Designing a minibinder for a bacterial GCN5 N-acetyltransferase

A tyrosine stands near the start of the target's chain, offering both an aromatic ring and a hydroxyl group. The target is a bacterial GCN5 N-acetyltransferase, and the site takes in this tyrosine's strand, nearby loops and a helix.

Target sequence: MYSIEIKAITEIDQQQIDEIMALSAQIPEFDSGYQKQEFERRLTGNACLLLLAFVEGELAGFKLGYALDEQCFYSWLGGVLPDYRSLGLARSMLEAQERWATQAGYKQIQVKTRNQFRSMLNMLISHQYQVVDFRAEPGHIADNRLYLEKSMY

Starting binder, 90 residues: NDQDPSPEGKRRRKRRLAEEYLEELKRGEAGHPIRVYAPGASSSDEPVAVQRTNLLDLRRNDPKRFRKDLKVLKKLMGEFFPEVLNYLNQ

A model of the two together, with the target as the first chain:
Amino acid sequence: MYSIEIKAITEIDQQQIDEIMALSAQIPEFDSGYQKQEFERRLTGNACLLLLAFVEGELAGFKLGYALDEQCFYSWLGGVLPDYRSLGLARSMLEAQERWATQAGYKQIQVKTRNQFRSMLNMLISHQYQVVDFRAEPGHIADNRLYLEKSMY
Amino acid sequence: NDQDPSPEGKRRRKRRLAEEYLEELKRGEAGHPIRVYAPGASSSDEPVAVQRTNLLDLRRNDPKRFRKDLKVLKKLMGEFFPEVLNYLNQ
């Protein structure tokens, strides 16, 4: 009946990692390909949340995070295919991640982005994330890396 | 049936999407709901959240985003998009 759904997964298997890697290859903002070893290294032993956005049954986006410790949840990767942007998927996945993290007892969400990703930065600021640090890229201000946090109190 | 990968199956899904979207516009709902599910839930369960983007409000308030949304709708609806566009332009 309804054409747009966001599914949540806390036990991530290899098939889902393969799907995310294939989806990431279609997202221009991803400038490096993560290997399966990187996913295993970050996710193993940590609580995880994978959000998958489907449009008429087609995978259109994802958002993936994992626990840094009992207090902090890290929003590691996410994106929406260019053809499915502006449907509110990124915002809905951010809000779903926040609801889940709050219910799971995390006190803070951390996220990193680059200065040039203005839509993501605007979304984070509008959801009460605060810039807490940055790393300059000399001569390439657009690549300055921004570190943001949101308290879940 | 709704997962039929053939050209006929894809056409049926595009028609259904366009018809459902047009009916929501006529009711003043003005957008596709996004249903968010808890871990382990299926589509037959109650979502934990439902979000909507009001396309008519976007047309008035954010015309650049409105045009981007139209492009996405055109891709999703294919040959059935013009009826939705005609309704939006009246």
């Amino acid at each position: 009946m309804y054409s747009i759904e966001i599914k949540a997964i806390t036990e991530i298997d290899q098939q889902q990692i393969d799907e995310i890697m294939a989806l990431s290859a279609q997202i221009p903002e991803f400038d490096s390909g993560y290997q399966k070893q990187e996913f295993e290294r970050r996710l193993t032993g940590n609580a995880c949340l994978l959000l998958l956005a489907f449009v008429e049954g087609e995978l259109a986006g994802f958002k993936l995070g994992y626990a840094l410790d009992e207090q902090c949840f890290y929003s590691w990767l996410g994106g929406v295919l260019p053809d499915y942007r502006s449907l509110g998927l990124a915002r809905s996945m951010l809000e779903a991640q926040e609801r889940w993290a709050t219910q799971a007892g995390y006190k803070q969400i951390q996220v990193k982005t680059r200065n040039q990703f203005r839509s993501m930065l605007n979304m984070l600021i509008s959801h009460q994330y605060q810039v807490v640090d940055f790393r300059a890229e000399p001569g390439h201000i657009a690549d300055n890396r921004l570190y943001l946090e949101k308290s879940m109190y | 049936n709704d997962q039929d990968p053939s050209p006929e199956g894809k056409r049926r899904r595009k028609r259904r999407l366009a018809e459902e979207y047009l009916e929501e516009l006529k009711r003043g709902e003005a957008g596709h709901p996004i249903r968010v599910y808890a871990p382990g839930a299926s589509s037959s369960d109650e979502p934990v959240a439902v979000q909507r983007t009001n396309l008519l409000d976007l047309r008035r308030n954010d015309p650049k985003r409105f045009r981007k949304d139209l492009k996405v709708l055109k891709k999703l609806m294919g040959e059935f998009f013009p009826e939705v566009l005609n309704y939006l332009n009246q």

Initially, the binder's first strand pairs with the target's backbone at Ile4 and Ile6, while its third helix lies against the target loop spanning Asp83 to Leu87. All structures and binding outcomes here are predicted by computation, and none is measured. Each trial makes one replacement in the parent, the best binder so far.

Q: What does D69E do in the binder's third helix?

A: It is expected to enhance affinity greatly, and the variant becomes the parent. Asp69 rests against target Ser86, whereas Glu69, one methylene longer, touches target Tyr2 and hydrogen-bonds to it. Binder Leu17 and His32 also gain contacts with that tyrosine, although binder Arg35 leaves it and binder Arg16 loses a salt bridge to target Glu56. The extra reach probably helps the binder gather around the tyrosine.

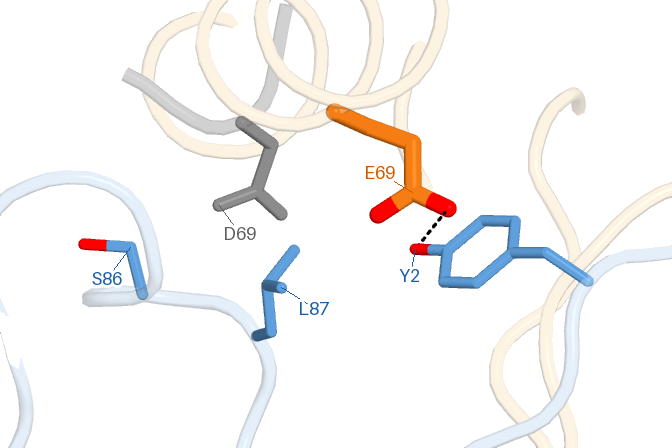
D69E is shown with the old side chain in gray, the new one in orange, and target Tyr2, Ser86 and Leu87 in blue. Dashes in these pictures mark polar contacts in a single prediction; the text counts only contacts that most of the models share.

Q: How does Q51E fare in the second strand?

A: Predicted affinity is about the same, so the parent stays. Gln51 hydrogen-bonds to target Ser92 and Glu95. Glu51 keeps only the serine bond and puts a negative charge near the target glutamate, apparently at little cost.

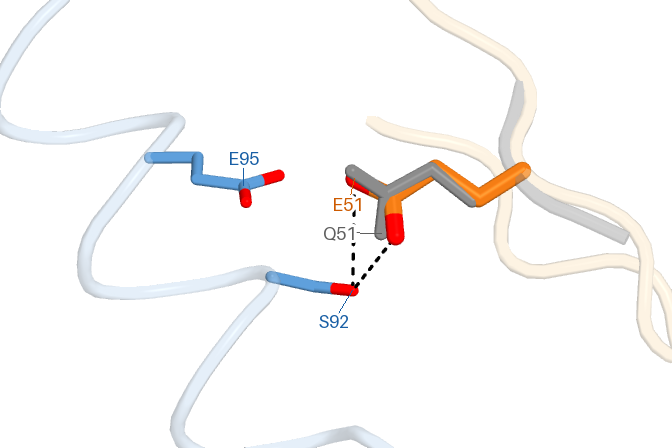
Q51E is shown beside target Ser92 and Glu95.

Q: What follows from E24D in the first helix?

A: This replacement is expected to reduce affinity and is dropped. Both acids hydrogen-bond to the backbone of target Met1, but the shorter aspartate no longer nestles against that residue, which may explain the loss.

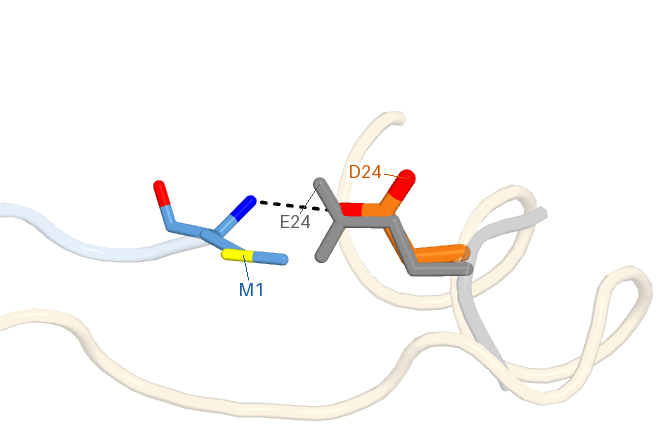
E24D is shown next to target Met1.

Q: What happens with I34Q in the first strand?

A: A large reduction in affinity is expected, and the parent is kept. Ile34 sits among target Ile4, Ile6, Gly88 and Ser92, where strand meets helix. The variant cannot be placed reliably on the target, so its contacts are unknown. A polar amide plausibly suits this largely nonpolar patch poorly.

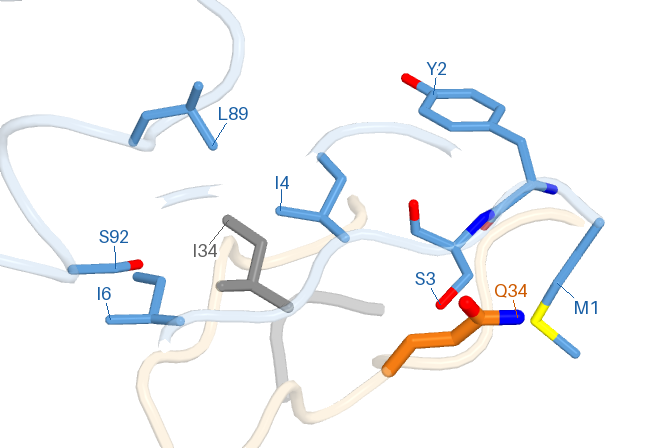
I34Q is laid onto the parent's pose, with target residues including Ile4, Ile6, Leu89 and Ser92.

Q: How does an aromatic ring, E69F, compare in the third helix?

A: It is expected to reduce affinity, so Glu69 stays. Phe69 leans on target Leu87 instead of Tyr2, and its ring cannot replace the glutamate's hydrogen bond. Binder His32 loses its bond to that tyrosine too. New contacts from binder Glu20 and Tyr37 seem not to compensate.

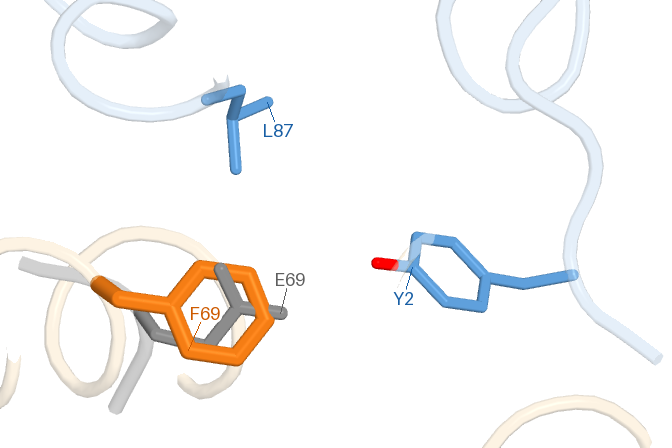
E69F appears with target Tyr2 and Leu87.

Q: What is the effect of Y37S in the first strand?

A: Affinity is expected to be sharply reduced, and the replacement is discarded. Ser37 preserves the backbone hydrogen bond to target Ile6 but lacks the ring that lies against target Glu5. Binder His32 also shifts from target Ile4 and Leu87 toward Met1. The large side chain may therefore help seat the whole strand.

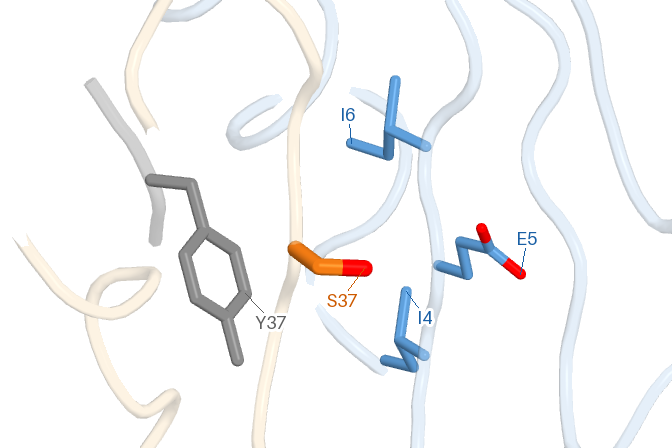
Y37S is shown with the parent laid onto the new pose, near target Ile4, Glu5 and Ile6.

Q: What does I34T do in the same strand?

A: It is expected to reduce affinity, leaving the parent in place. Threonine branches like isoleucine and still touches target Ile4 and Ile6, but it loses target Gly88 and Ser92. Together with the glutamine result, this suggests a need for both bulk and nonpolar character.

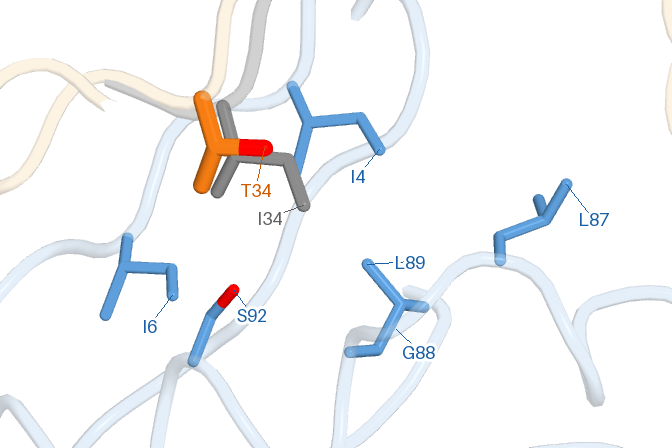
I34T is shown among target Ile4, Ile6, Leu87, Gly88, Leu89 and Ser92.

Q: What about P33V, one position earlier?

A: A large enhancement of affinity is expected, and P33V joins D69E in the parent. Pro33 touches target Met1 and makes a backbone hydrogen bond with target Ile4. Val33 gives up the first contact, keeps the second, and adds a backbone bond to target Tyr2, as does binder Gly31. Proline lacks a backbone NH, so replacing it probably lets the strand pairing extend. Elsewhere, binder Arg35 gains a bond to target Ser3 and binder Pro39 meets target Trp100, while binder Glu24 and Gln51 lose some contacts.

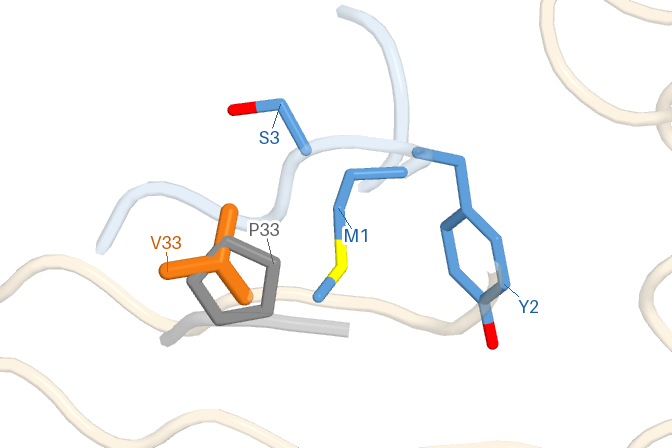
P33V appears alongside target Met1, Tyr2 and Ser3.

Q: How does V36I fare farther along the strand?

A: Expected affinity hardly changes, and Val36 stays. Either side chain rests on target Ile6, and the added methyl group finds no new partner.

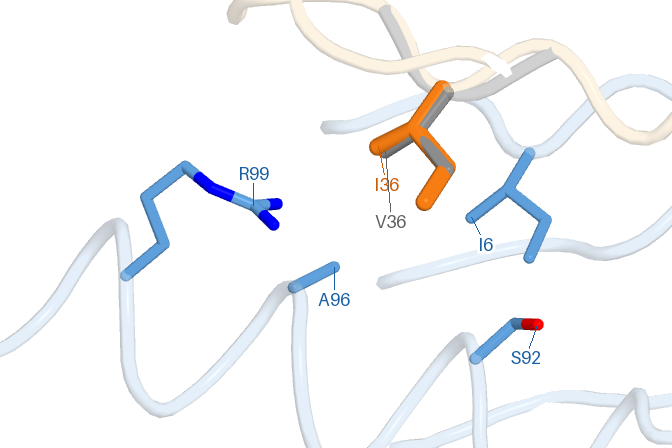
V36I is shown with target Ile6, Ser92, Ala96 and Arg99.

Q: What follows from E69Y in the third helix?

A: Reduced affinity is expected, so the parent keeps Glu69. Tyr69 still touches and hydrogen-bonds to target Tyr2, and it adds contacts with target Ser86 and Leu87, so its own contacts do not explain the result. Despite some gains elsewhere, the bonds from binder Gly31 to target Tyr2 and from binder Arg35 to target Ser3 disappear. The bulky ring may disturb the strand pairing.

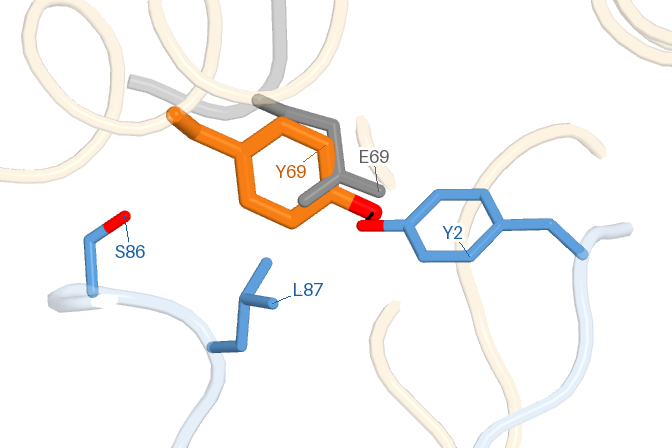
E69Y is shown near target Tyr2, Ser86 and Leu87.

Q: What does L73F do one helical turn away?

A: It is expected to reduce affinity and is not retained. Both side chains lie against target Tyr2, and binder Glu24 gains a contact with target Met1. The contacts leave this loss unexplained, though a rigid ring might fit less comfortably than leucine.

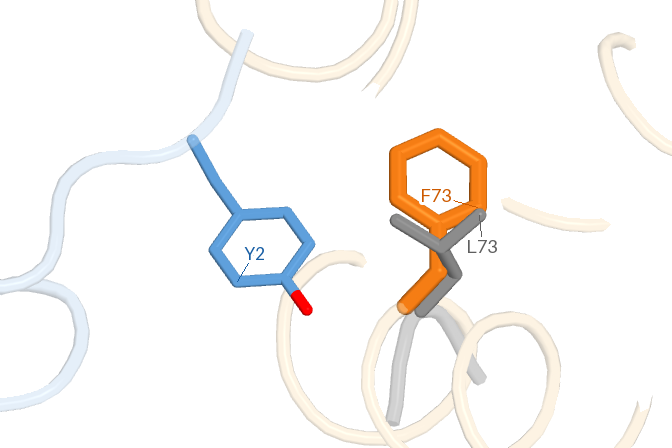
L73F is shown beside target Tyr2.

Q: What happens when V33R adds a charge to the first strand?

A: Predicted affinity holds steady, and Val33 remains. Arg33 makes the same backbone bonds to target Tyr2 and Ile4, although binder Arg35 loses its bond to target Ser3. That such different residues perform alike suggests the backbone matters most here.

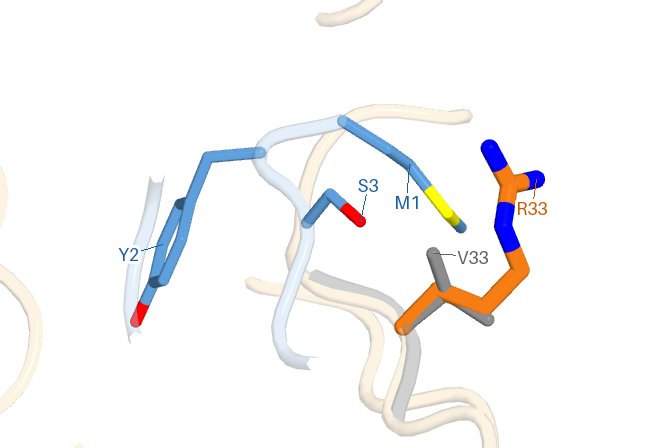
V33R appears with target Met1, Tyr2 and Ser3.

Q: How does E24Q compare in the first helix?

A: No real change in affinity is expected, so Glu24 stays. Gln24 keeps the hydrogen bond to the backbone of target Met1 and also rests against that residue. Given the aspartate result in an earlier parent, length seems more important than charge.

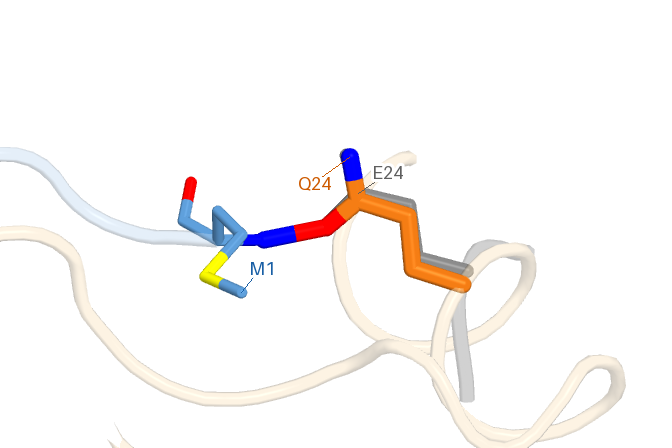
E24Q is shown beside target Met1.

Q: What is the effect of V72A in the third helix?

A: It leaves predicted affinity about level and is not carried forward. Val72 touches target Tyr2, Tyr84 and Leu87, while the smaller alanine reaches only the latter two. A new salt bridge from binder Lys71 to target Asp83, and contact between binder Leu76 and target Tyr84, may offset the loss.

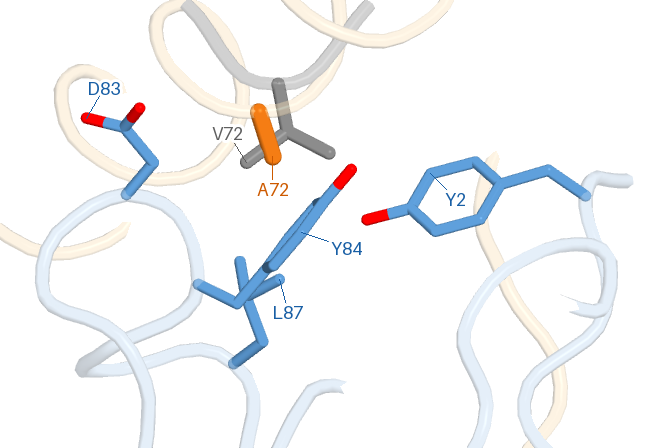
V72A is shown among target Tyr2, Asp83, Tyr84 and Leu87.

Q: What about K68M in the same helix?

A: Affinity is expected to be similar, and the parent stands. Lys68 hydrogen-bonds to the backbone of target Pro82 and Asp83 and lies along target Arg85 and Ser86. Met68 retains only the serine contact. The lysine's bonds may bring little net benefit, perhaps because water competes for them.

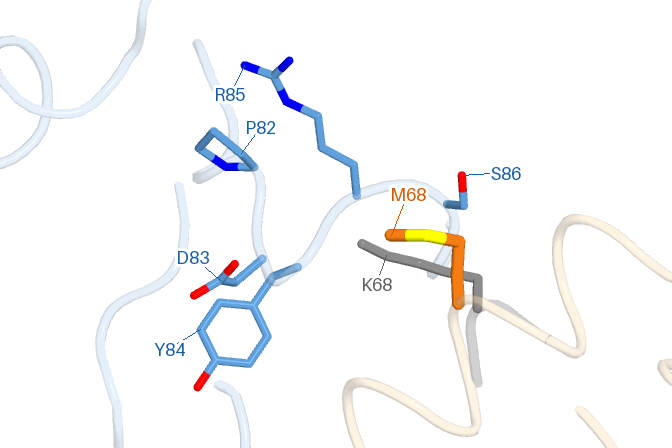
K68M is shown by the target loop from Pro82 to Ser86.

Q: What does P39I do in the loop after the first strand?

A: Predicted affinity is essentially unchanged, so Pro39 stays. Ile39 keeps the proline's contacts with target Ala8 and Thr10 but loses target Trp100, suggesting that the tryptophan contact is dispensable.

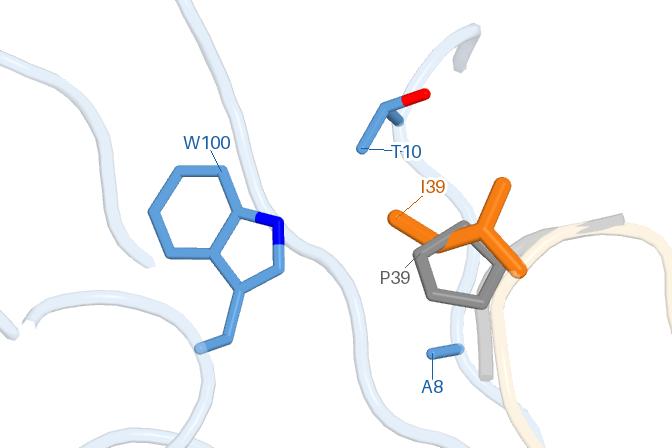
P39I appears with target Ala8, Thr10 and Trp100.

The best design overall is D69E/P33V. Its interface is modelled with confidence, and it is expected to have much higher affinity than the starting binder.

Final sequence: NDQDPSPEGKRRRKRRLAEEYLEELKRGEAGHVIRVYAPGASSSDEPVAVQRTNLLDLRRNDPKRFRKELKVLKKLMGEFFPEVLNYLNQ

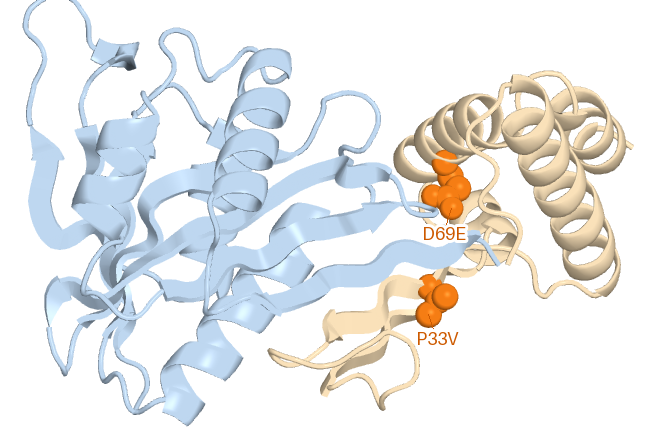
The whole complex shows the target in pale blue and the binder in pale orange, with the D69E/P33V side chains as orange spheres.

The predictions favor a binder that pairs with the target's strand from Tyr2 to Ile6 and surrounds that tyrosine. On the binder's strand, this means a backbone NH at position 33, where valine and arginine both serve, a bulky nonpolar Ile34, and a large side chain such as Tyr37. In the binder's helices, they favor Glu69 reaching the target tyrosine, Leu73 lying against it, and a side chain as long as glutamate or glutamine at position 24. Binder positions 36, 39, 51, 68 and 72 each tolerate the one replacement tried. The predictions argue against proline at 33, polar residues at 34, serine at 37, the shorter aspartate at 24 or 69, and aromatic rings at 69 or 73.